Engineer: The target is an archaeal transcriptional regulator of the Lrp/AsnC family, and the binder is a nanobody.

Target sequence: MITCYVLINVESKHEEQVFKELYALKEVEGIQEVFGQYDIIIKTSAENITTLRKQVIEKIRGVRGVLHSTTLITAEGGR

Starting nanobody: QVQLQQSGGGLVQAGGSLRLSCAASGRTSDILYAGWFRQAPGKEREFVGGILWLIGELTYADSVRGRFTISRDDAKATVYLQMNSLKPEDTAVYYCATPLWILKSSPRPANIIWGQGTQVTVSS

Computed backbone of the complex, before any changes:
Amino acid sequence: MITCYVLINVESKHEEQVFKELYALKEVEGIQEVFGQYDIIIKTSAENITTLRKQVIEKIRGVRGVLHSTTLITAEGGR
Amino acid sequence: QVQLQQSGGGLVQAGGSLRLSCAASGRTSDILYAGWFRQAPGKEREFVGGILWLIGELTYADSVRGRFTISRDDAKATVYLQMNSLKPEDTAVYYCATPLWILKSSPRPANIIWGQGTQVTVSS
């Protein structure tokens, strides 16, 4: 099981709609709004890299209003 | 649960420096972002700057860029705000804050933890 964080930039005027759609994805375990260069952070997990890309990242990037996403993969347990 | 304890602050002359601290306790491994905000009397609370903990990315409001610096101590789960070249308009109560995860497994109504606030007063 791989834990990852997805850092998301959102198109202006789509913030509420994007947040709601991302929260509705069952693959999303946690979500936060943040300040600064990124708008939203997502916490998610997948069995492996292939599953992560195909079943999670593609769904996130498919939400209308998501401009960019950057995925961070951490060792299990984080630090 | 996470608690934030602020320290530092006080009275300083224009041009001076102060360092604020914000120490987290509780489930500190869940901290992914920490922000600094300030509220002057009669004004709205405004963003000062913040750090995305996981990658160390720093962001500053235009009004403080170049004068304020954010740093952290991972071992102590503490974020700092170093304020240099202080001006009277920097006078405010300063707050640190960390957004809580909105978790599907444990939904909660409140999702931002705030420190107690620290007064900074800059005299001319």

Where is the site?

Analyst: Mostly on the target's strands and loops, including the stretch from Glu29 to Tyr38, with Tyr23 on a helix alongside. The nanobody meets it with all three CDR loops and some framework. Numbering is sequential along each chain, with no antibody scheme. Every structure and outcome here is a computed prediction, unconfirmed by experiment.

Engineer: How does a variant with L32R in CDR1 and L52F, I55G and T59I in CDR2 fare?

Analyst: It scores below the starting design. Originally, binder Ile55 rests against target Leu72 and binder Thr59 against target Gly36, while both leucines only graze the surface. The variant has no reliable modelled placement, so contacts cannot explain the drop.

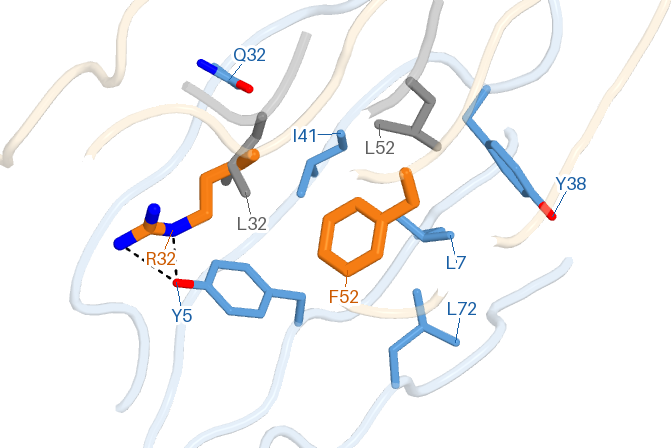
L52F and L32R near target Leu7, Gln32 and Tyr38, with old side chains gray, new ones orange and target residues blue. These views use one predicted model apiece and draw its polar contacts as dashes; the text counts only contacts that most of the models share.

Engineer: What about P99L, W101I, L103T and K104W in CDR3?

Analyst: That set is predicted to be deleterious. It replaces binder Trp101, which spreads over the target's strands, and binder Lys104, which hydrogen-bonds to the target backbone. Either loss could matter, but the new arrangement is uncertain and no mutation is isolated.

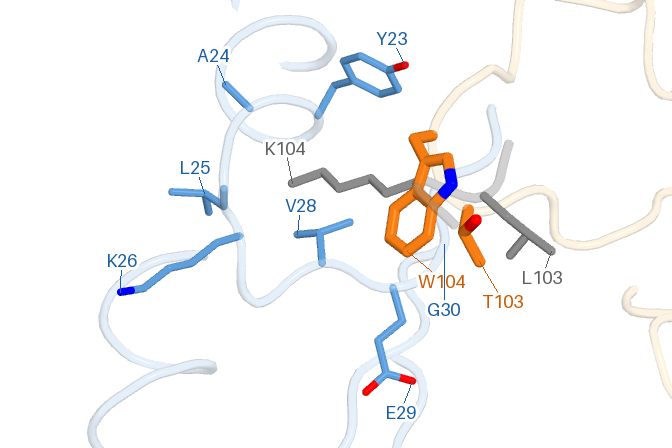
K104W and L103T beside target Tyr23, Leu25, Glu29 and Gly30.

Engineer: And L103D alone?

Analyst: It scores below the start, which remains the current lead. Binder Leu103 brushes target Glu29 and Gly30. An aspartate might be repelled by that glutamate, though there is no dependable structure to confirm it.

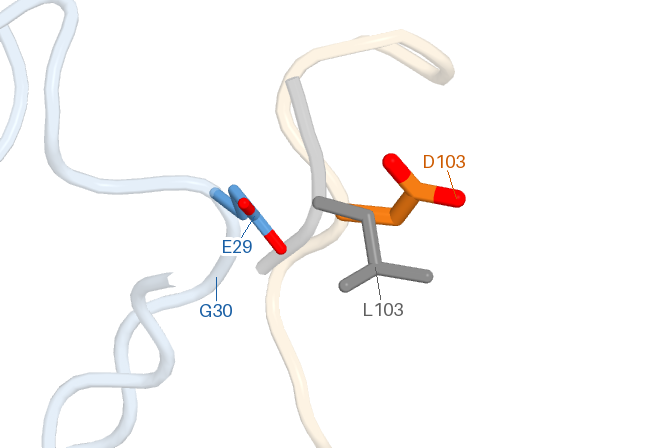
L103D beside target Glu29 and Gly30.

Engineer: What do Y33F, L52N, L103Y and A110P do together?

Analyst: They are predicted to be beneficial, and all four enter the current lead. In CDR1, Tyr33 touches target Val34 and Phe35 and hydrogen-bonds to the latter's backbone. Phe33, lacking the hydroxyl, instead sits among hydrophobic target residues Leu7, Val34 and Ile41. Binder Tyr103 settles against target Gly30, while binder Asn52 makes only glancing contact and position 110 nothing stable. Elsewhere, binder Pro99 gains target Val34, while binder Glu57 and Ile102 lose packing with target Tyr38 and Ile31, respectively. The credit belongs to the set.

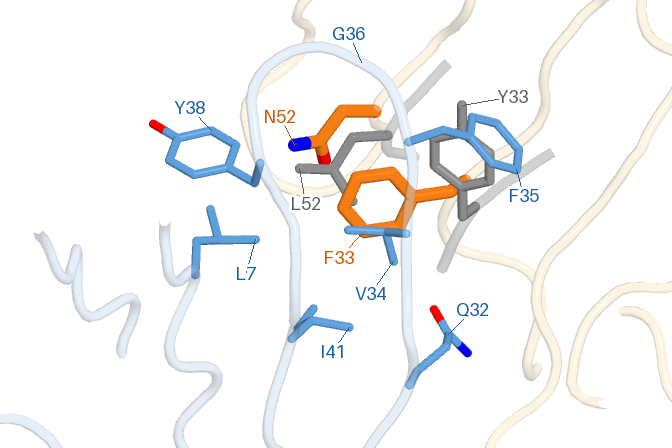
Y33F and L52N among target Leu7, Val34, Phe35, Tyr38 and Ile41.

Engineer: How does S106R in CDR3 compare?

Analyst: It scores above the current lead and is kept. Neither serine nor arginine holds a lasting target contact. Binder Ile102 regains its packing against target Ile31, so the effect may be indirect, through the loop's shape.

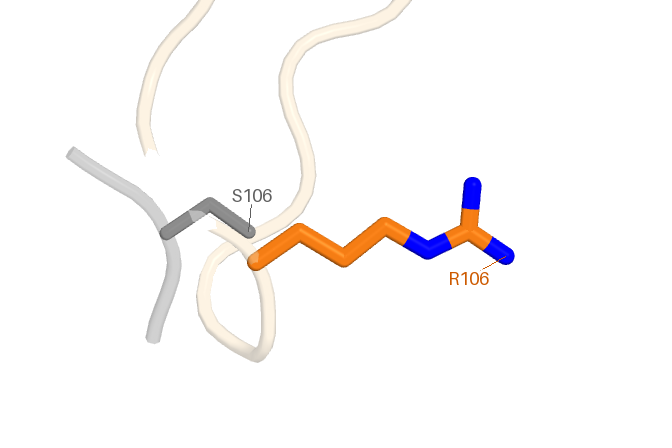
S106R, with no target residue close enough to draw.

Engineer: What happens with I102V, in the same loop?

Analyst: It scores far below the current lead. Both residues touch target Tyr23 and Ile31 and pair with the Ile31 backbone, although binder Tyr103 loses a contact with target Glu29. Valine is one carbon smaller and may seat the loop less snugly, but the contacts hardly explain so large a drop.

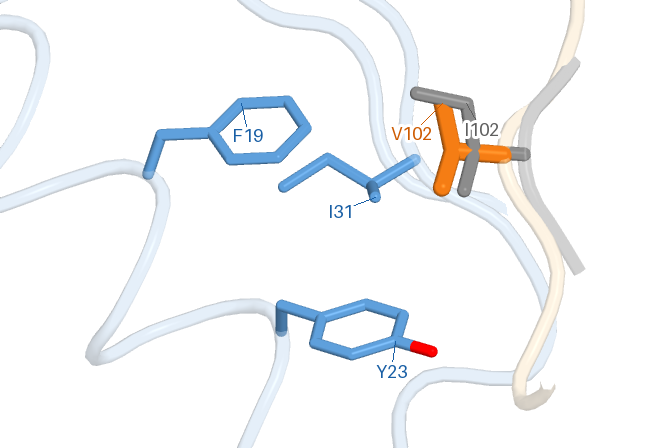
I102V beside target Phe19, Tyr23 and Ile31.

Engineer: And S105D, also in CDR3?

Analyst: This mutation is predicted to be beneficial and joins the current lead. Neither the serine nor the negatively charged aspartate engages the target consistently, so the contacts leave the gain unexplained.

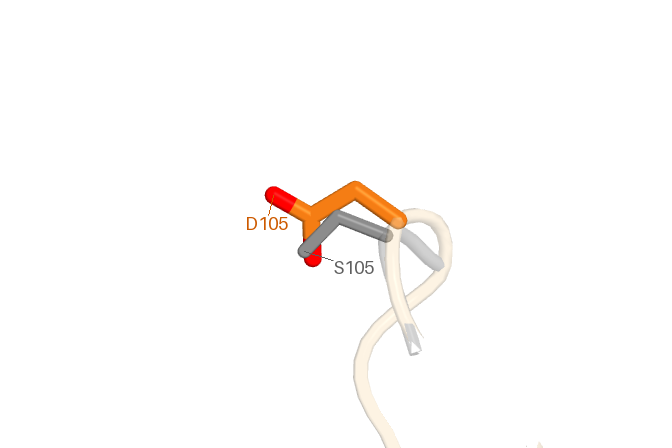
S105D, with no target residue near enough to show.

Engineer: What does N111D do, further along CDR3?

Analyst: It is predicted to be neutral, and Asn111 stays. The asparagine hydrogen-bonds to target Glu33, whereas aspartate puts a like charge beside it, and binder Ile102 loses target Tyr23. That looks unfavorable, so the contacts do not account for the tolerance.

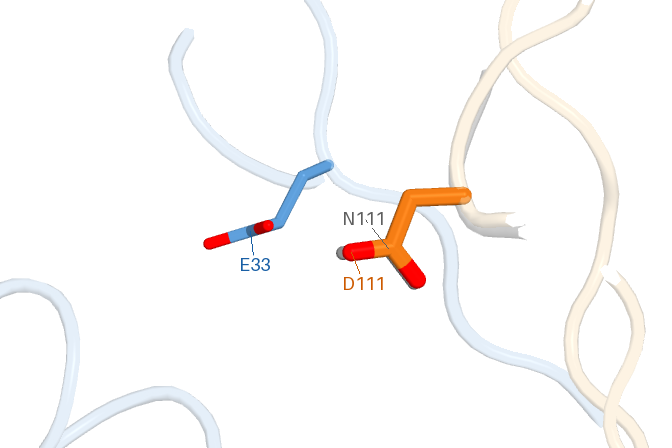
N111D beside target Glu33.

Engineer: How about L32I in CDR1?

Analyst: It scores below the current lead, where binder Leu32 lies against target Tyr5. Isoleucine only skims target Gln32 and Ile41. The two side chains are equal in size and both hydrophobic, which suggests that the position of the branch matters for reaching the ring.

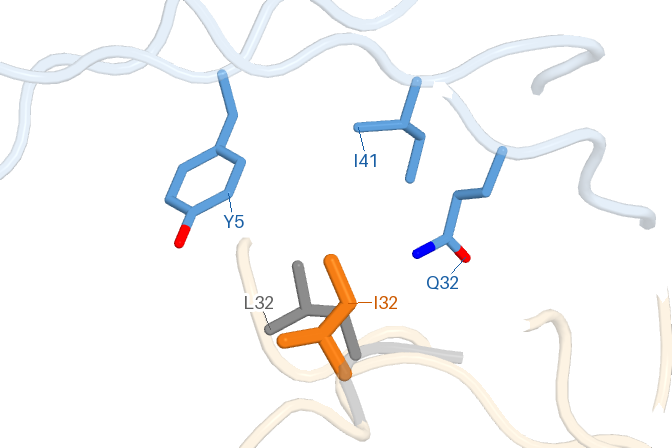
L32I near target Tyr5, Gln32 and Ile41.

Engineer: What about N52L, restoring the original CDR2 residue?

Analyst: The reversion is predicted to be strongly deleterious. Asn52 lightly touches target Leu7 and Tyr38, whereas leucine presses against target Leu7 and Ile41. Its neighbors rearrange: binder Leu32 trades target Tyr5 for Gln32 and Val34, binder Phe33 trades target Ile41 for Phe35, and binder Leu54 loses target Leu72. This isolates a preference for Asn52 in this background, perhaps because leucine crowds the surrounding side chains.

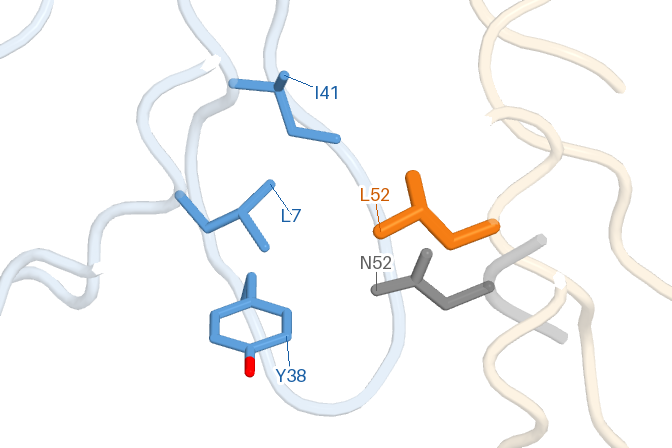
N52L near target Leu7, Tyr38 and Ile41.

Engineer: Where does a variant with F33Y, I102V, Y103L and P110D land?

Analyst: It scores far below the current lead. Binder Tyr33 hydrogen-bonds to the backbone of target Phe35 and Gly36 but gives up target Leu7 and Ile41. Binder Leu103 only grazes target Glu29 and Gly30, where tyrosine packs. Binder Val102 adds target Phe19, and position 110 still lacks a stable contact. I102V is costly alone, but its share here is unknown.

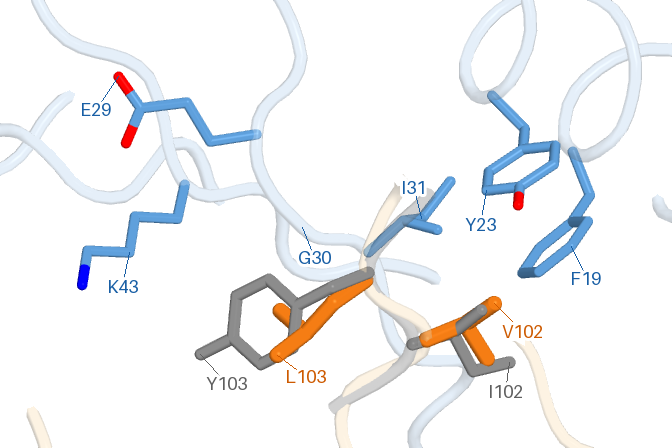
I102V and Y103L near target Phe19, Tyr23, Glu29, Gly30 and Ile31.

Engineer: And S29W and G35V in CDR1, with I55F and T59N in CDR2?

Analyst: Together they are predicted to be strongly deleterious. Binder position 55 keeps target Leu72 but swaps target Tyr38 for Leu7, and binder Asn59 loses threonine's contact with target Gly36. Binder Val35 leans on target Phe35 while binder Pro99 leaves it, possibly reflecting competition for space. Binder Trp29, like serine, merely brushes target Arg79. No single cause can be assigned.

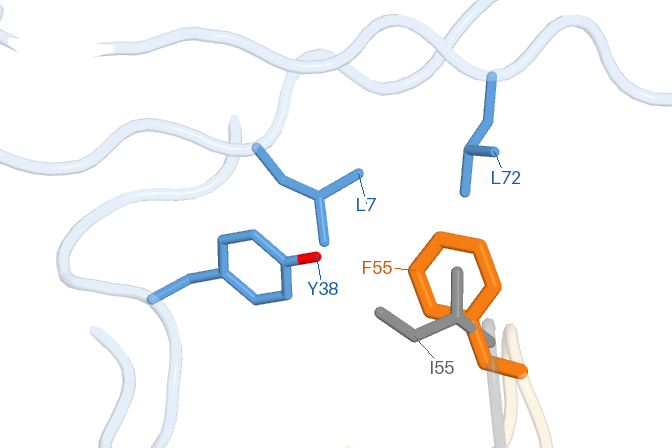
I55F near target Leu7, Tyr38 and Leu72.

Engineer: What is the result for K104E in CDR3?

Analyst: It scores far below the current lead. Binder Lys104 lies along target Tyr23 and hydrogen-bonds to the backbone of target Tyr23, Leu25 and Val28. Backbone carbonyls near a helix end suit a positively charged donor. Glutamate cannot donate those bonds and scarcely reaches the tyrosine, which probably explains the loss, despite a new contact between binder Arg108 and target Phe19.

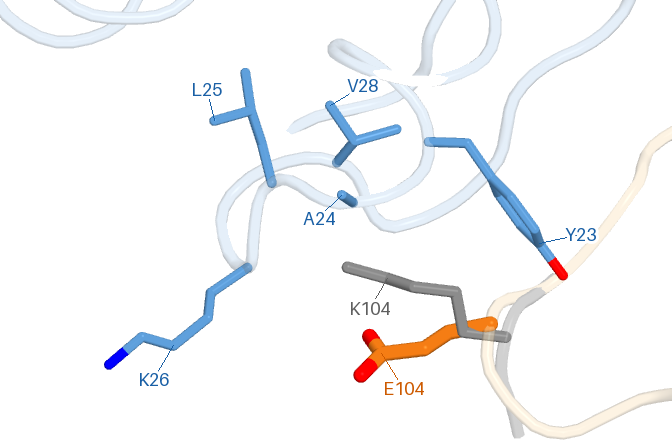
K104E beside target Tyr23, Leu25 and Val28.

Engineer: How does T59R in CDR2 fare?

Analyst: It is predicted to be deleterious. Threonine rests on target Gly36, whereas arginine touches and hydrogen-bonds to target Gln37. The binder's framework residue Phe47 also loses target Gly36. A close fit against that glycine seems worth more than the new bond.

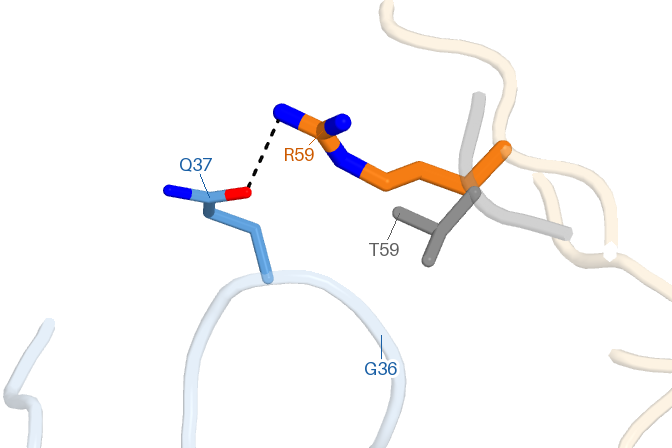
T59R beside target Gly36 and Gln37.

Engineer: What about K104Y?

Analyst: That variant scores far below the current lead. Tyrosine only skims target Tyr23, and lysine's hydrogen bonds disappear. A new bond from the backbone of binder Arg106 to target Tyr23 does not compensate. Since an uncharged replacement also suffers, the missing lysine interactions are a likelier common cause than repulsion alone.

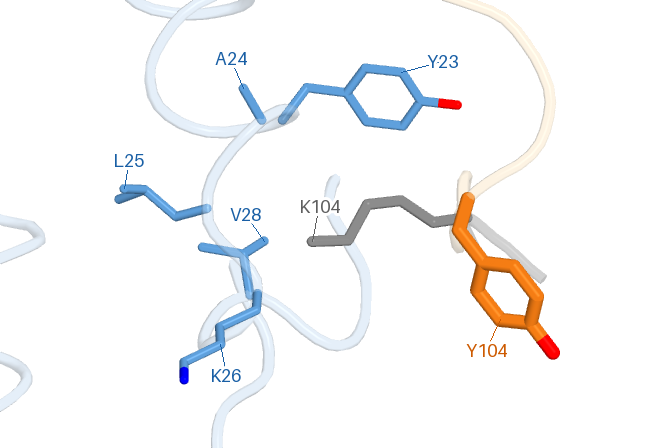
K104Y beside target Tyr23, Leu25 and Val28.

Engineer: How do F33E, L100K, I102A and Y103L combine?

Analyst: They are predicted to be strongly deleterious. Binder Glu33 bonds to the backbone of target Phe35 and Gly36 but leaves target Leu7 and Ile41. Binder Ala102 keeps its backbone bond to target Ile31 without packing there. Binder Leu103 exchanges packing at target Glu29 and Gly30 for a backbone bond to target Tyr23, and binder position 100 stays marginal. Reduced hydrophobic packing is a plausible shared cause.

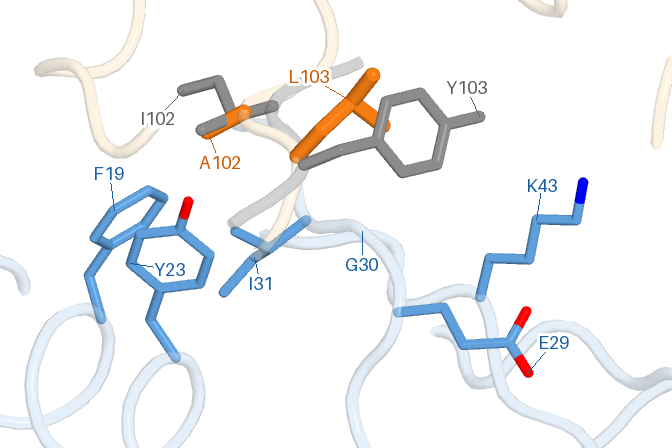
I102A and Y103L near target Tyr23, Glu29, Gly30 and Ile31.

Engineer: And L32A by itself?

Analyst: It scores far below the current lead. Alanine loses leucine's contact with target Tyr5 and finds no stable substitute. Together with L32I, this suggests that the position needs both leucine's reach and its shape.

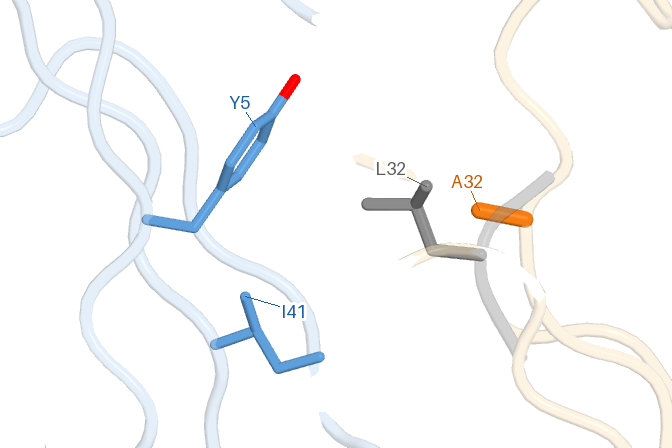
L32A near target Tyr5 and Ile41.

Engineer: What happens with L32D, F33Y, W101F and N111Y?

Analyst: The combination is predicted to be strongly deleterious. Binder Asp32 leaves target Tyr5 to hydrogen-bond with target Gln32, and binder Tyr33 again forgoes target Leu7 and Ile41. The smaller ring of binder Phe101 misses target Ile42 and Lys43, while binder Tyr111 lacks asparagine's bond to target Glu33. Any of these may contribute.

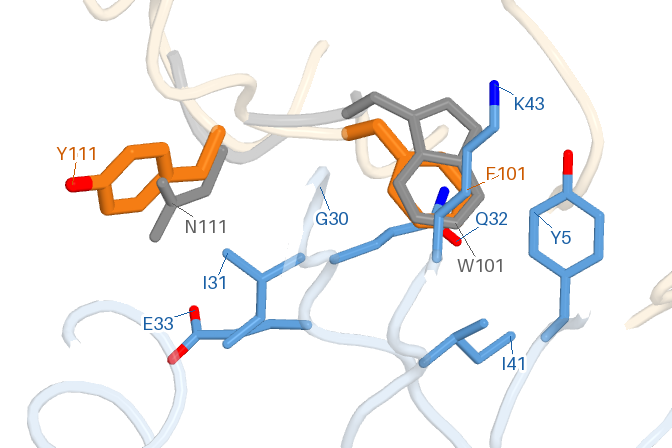
W101F and N111Y near target Tyr5, Glu33, Ile41 and Lys43.

Engineer: Which design is best overall?

Analyst: The one carrying Y33F, L52N, L103Y, S105D, S106R and A110P. It scores far above the start, and its interface is predicted with confidence.

Final nanobody: QVQLQQSGGGLVQAGGSLRLSCAASGRTSDILFAGWFRQAPGKEREFVGGINWLIGELTYADSVRGRFTISRDDAKATVYLQMNSLKPEDTAVYYCATPLWIYKDRPRPPNIIWGQGTQVTVSS

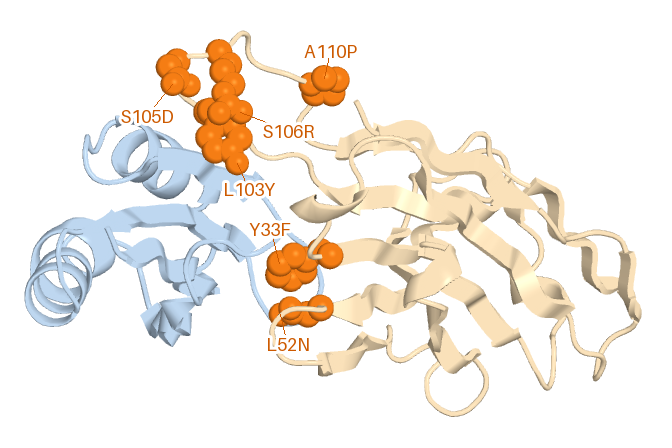
The whole final complex, with the target pale blue, the binder pale orange and side chains that differ from the start as orange spheres.

Engineer: So what does this target want from a binder?

Analyst: The predictions favor a CDR3 that pairs with the target's strand and fills the surface around it. That means a broad aromatic at binder position 101, although Trp101 is never changed alone, isoleucine at 102 against target Tyr23 and Ile31, and lysine at 104 donating hydrogen bonds to the target backbone.

They also favor well-fitted hydrophobic contact from the other loops: binder Leu32 on target Tyr5, and binder Leu54 and Ile55 on target Leu72, with the smaller, polar Asn52 nearby. Compact binder Thr59 suits target Gly36, while the binder's framework Phe37 and Phe47 cover target Phe35. Binder Phe33 on the target's Leu7, Val34 and Ile41 patch is supported only as part of a group, as are binder Tyr103 and Pro110. Binder Asp105 and Arg106 each help without a stable target contact.

In the binder, the predictions argue against shrinking positions 32 or 102, changing the branching at 32, replacing Lys104, or placing leucine at 52, arginine at 59 or aspartate at 103. An added contact or hydrogen bond appears to be a poor trade when it displaces existing packing.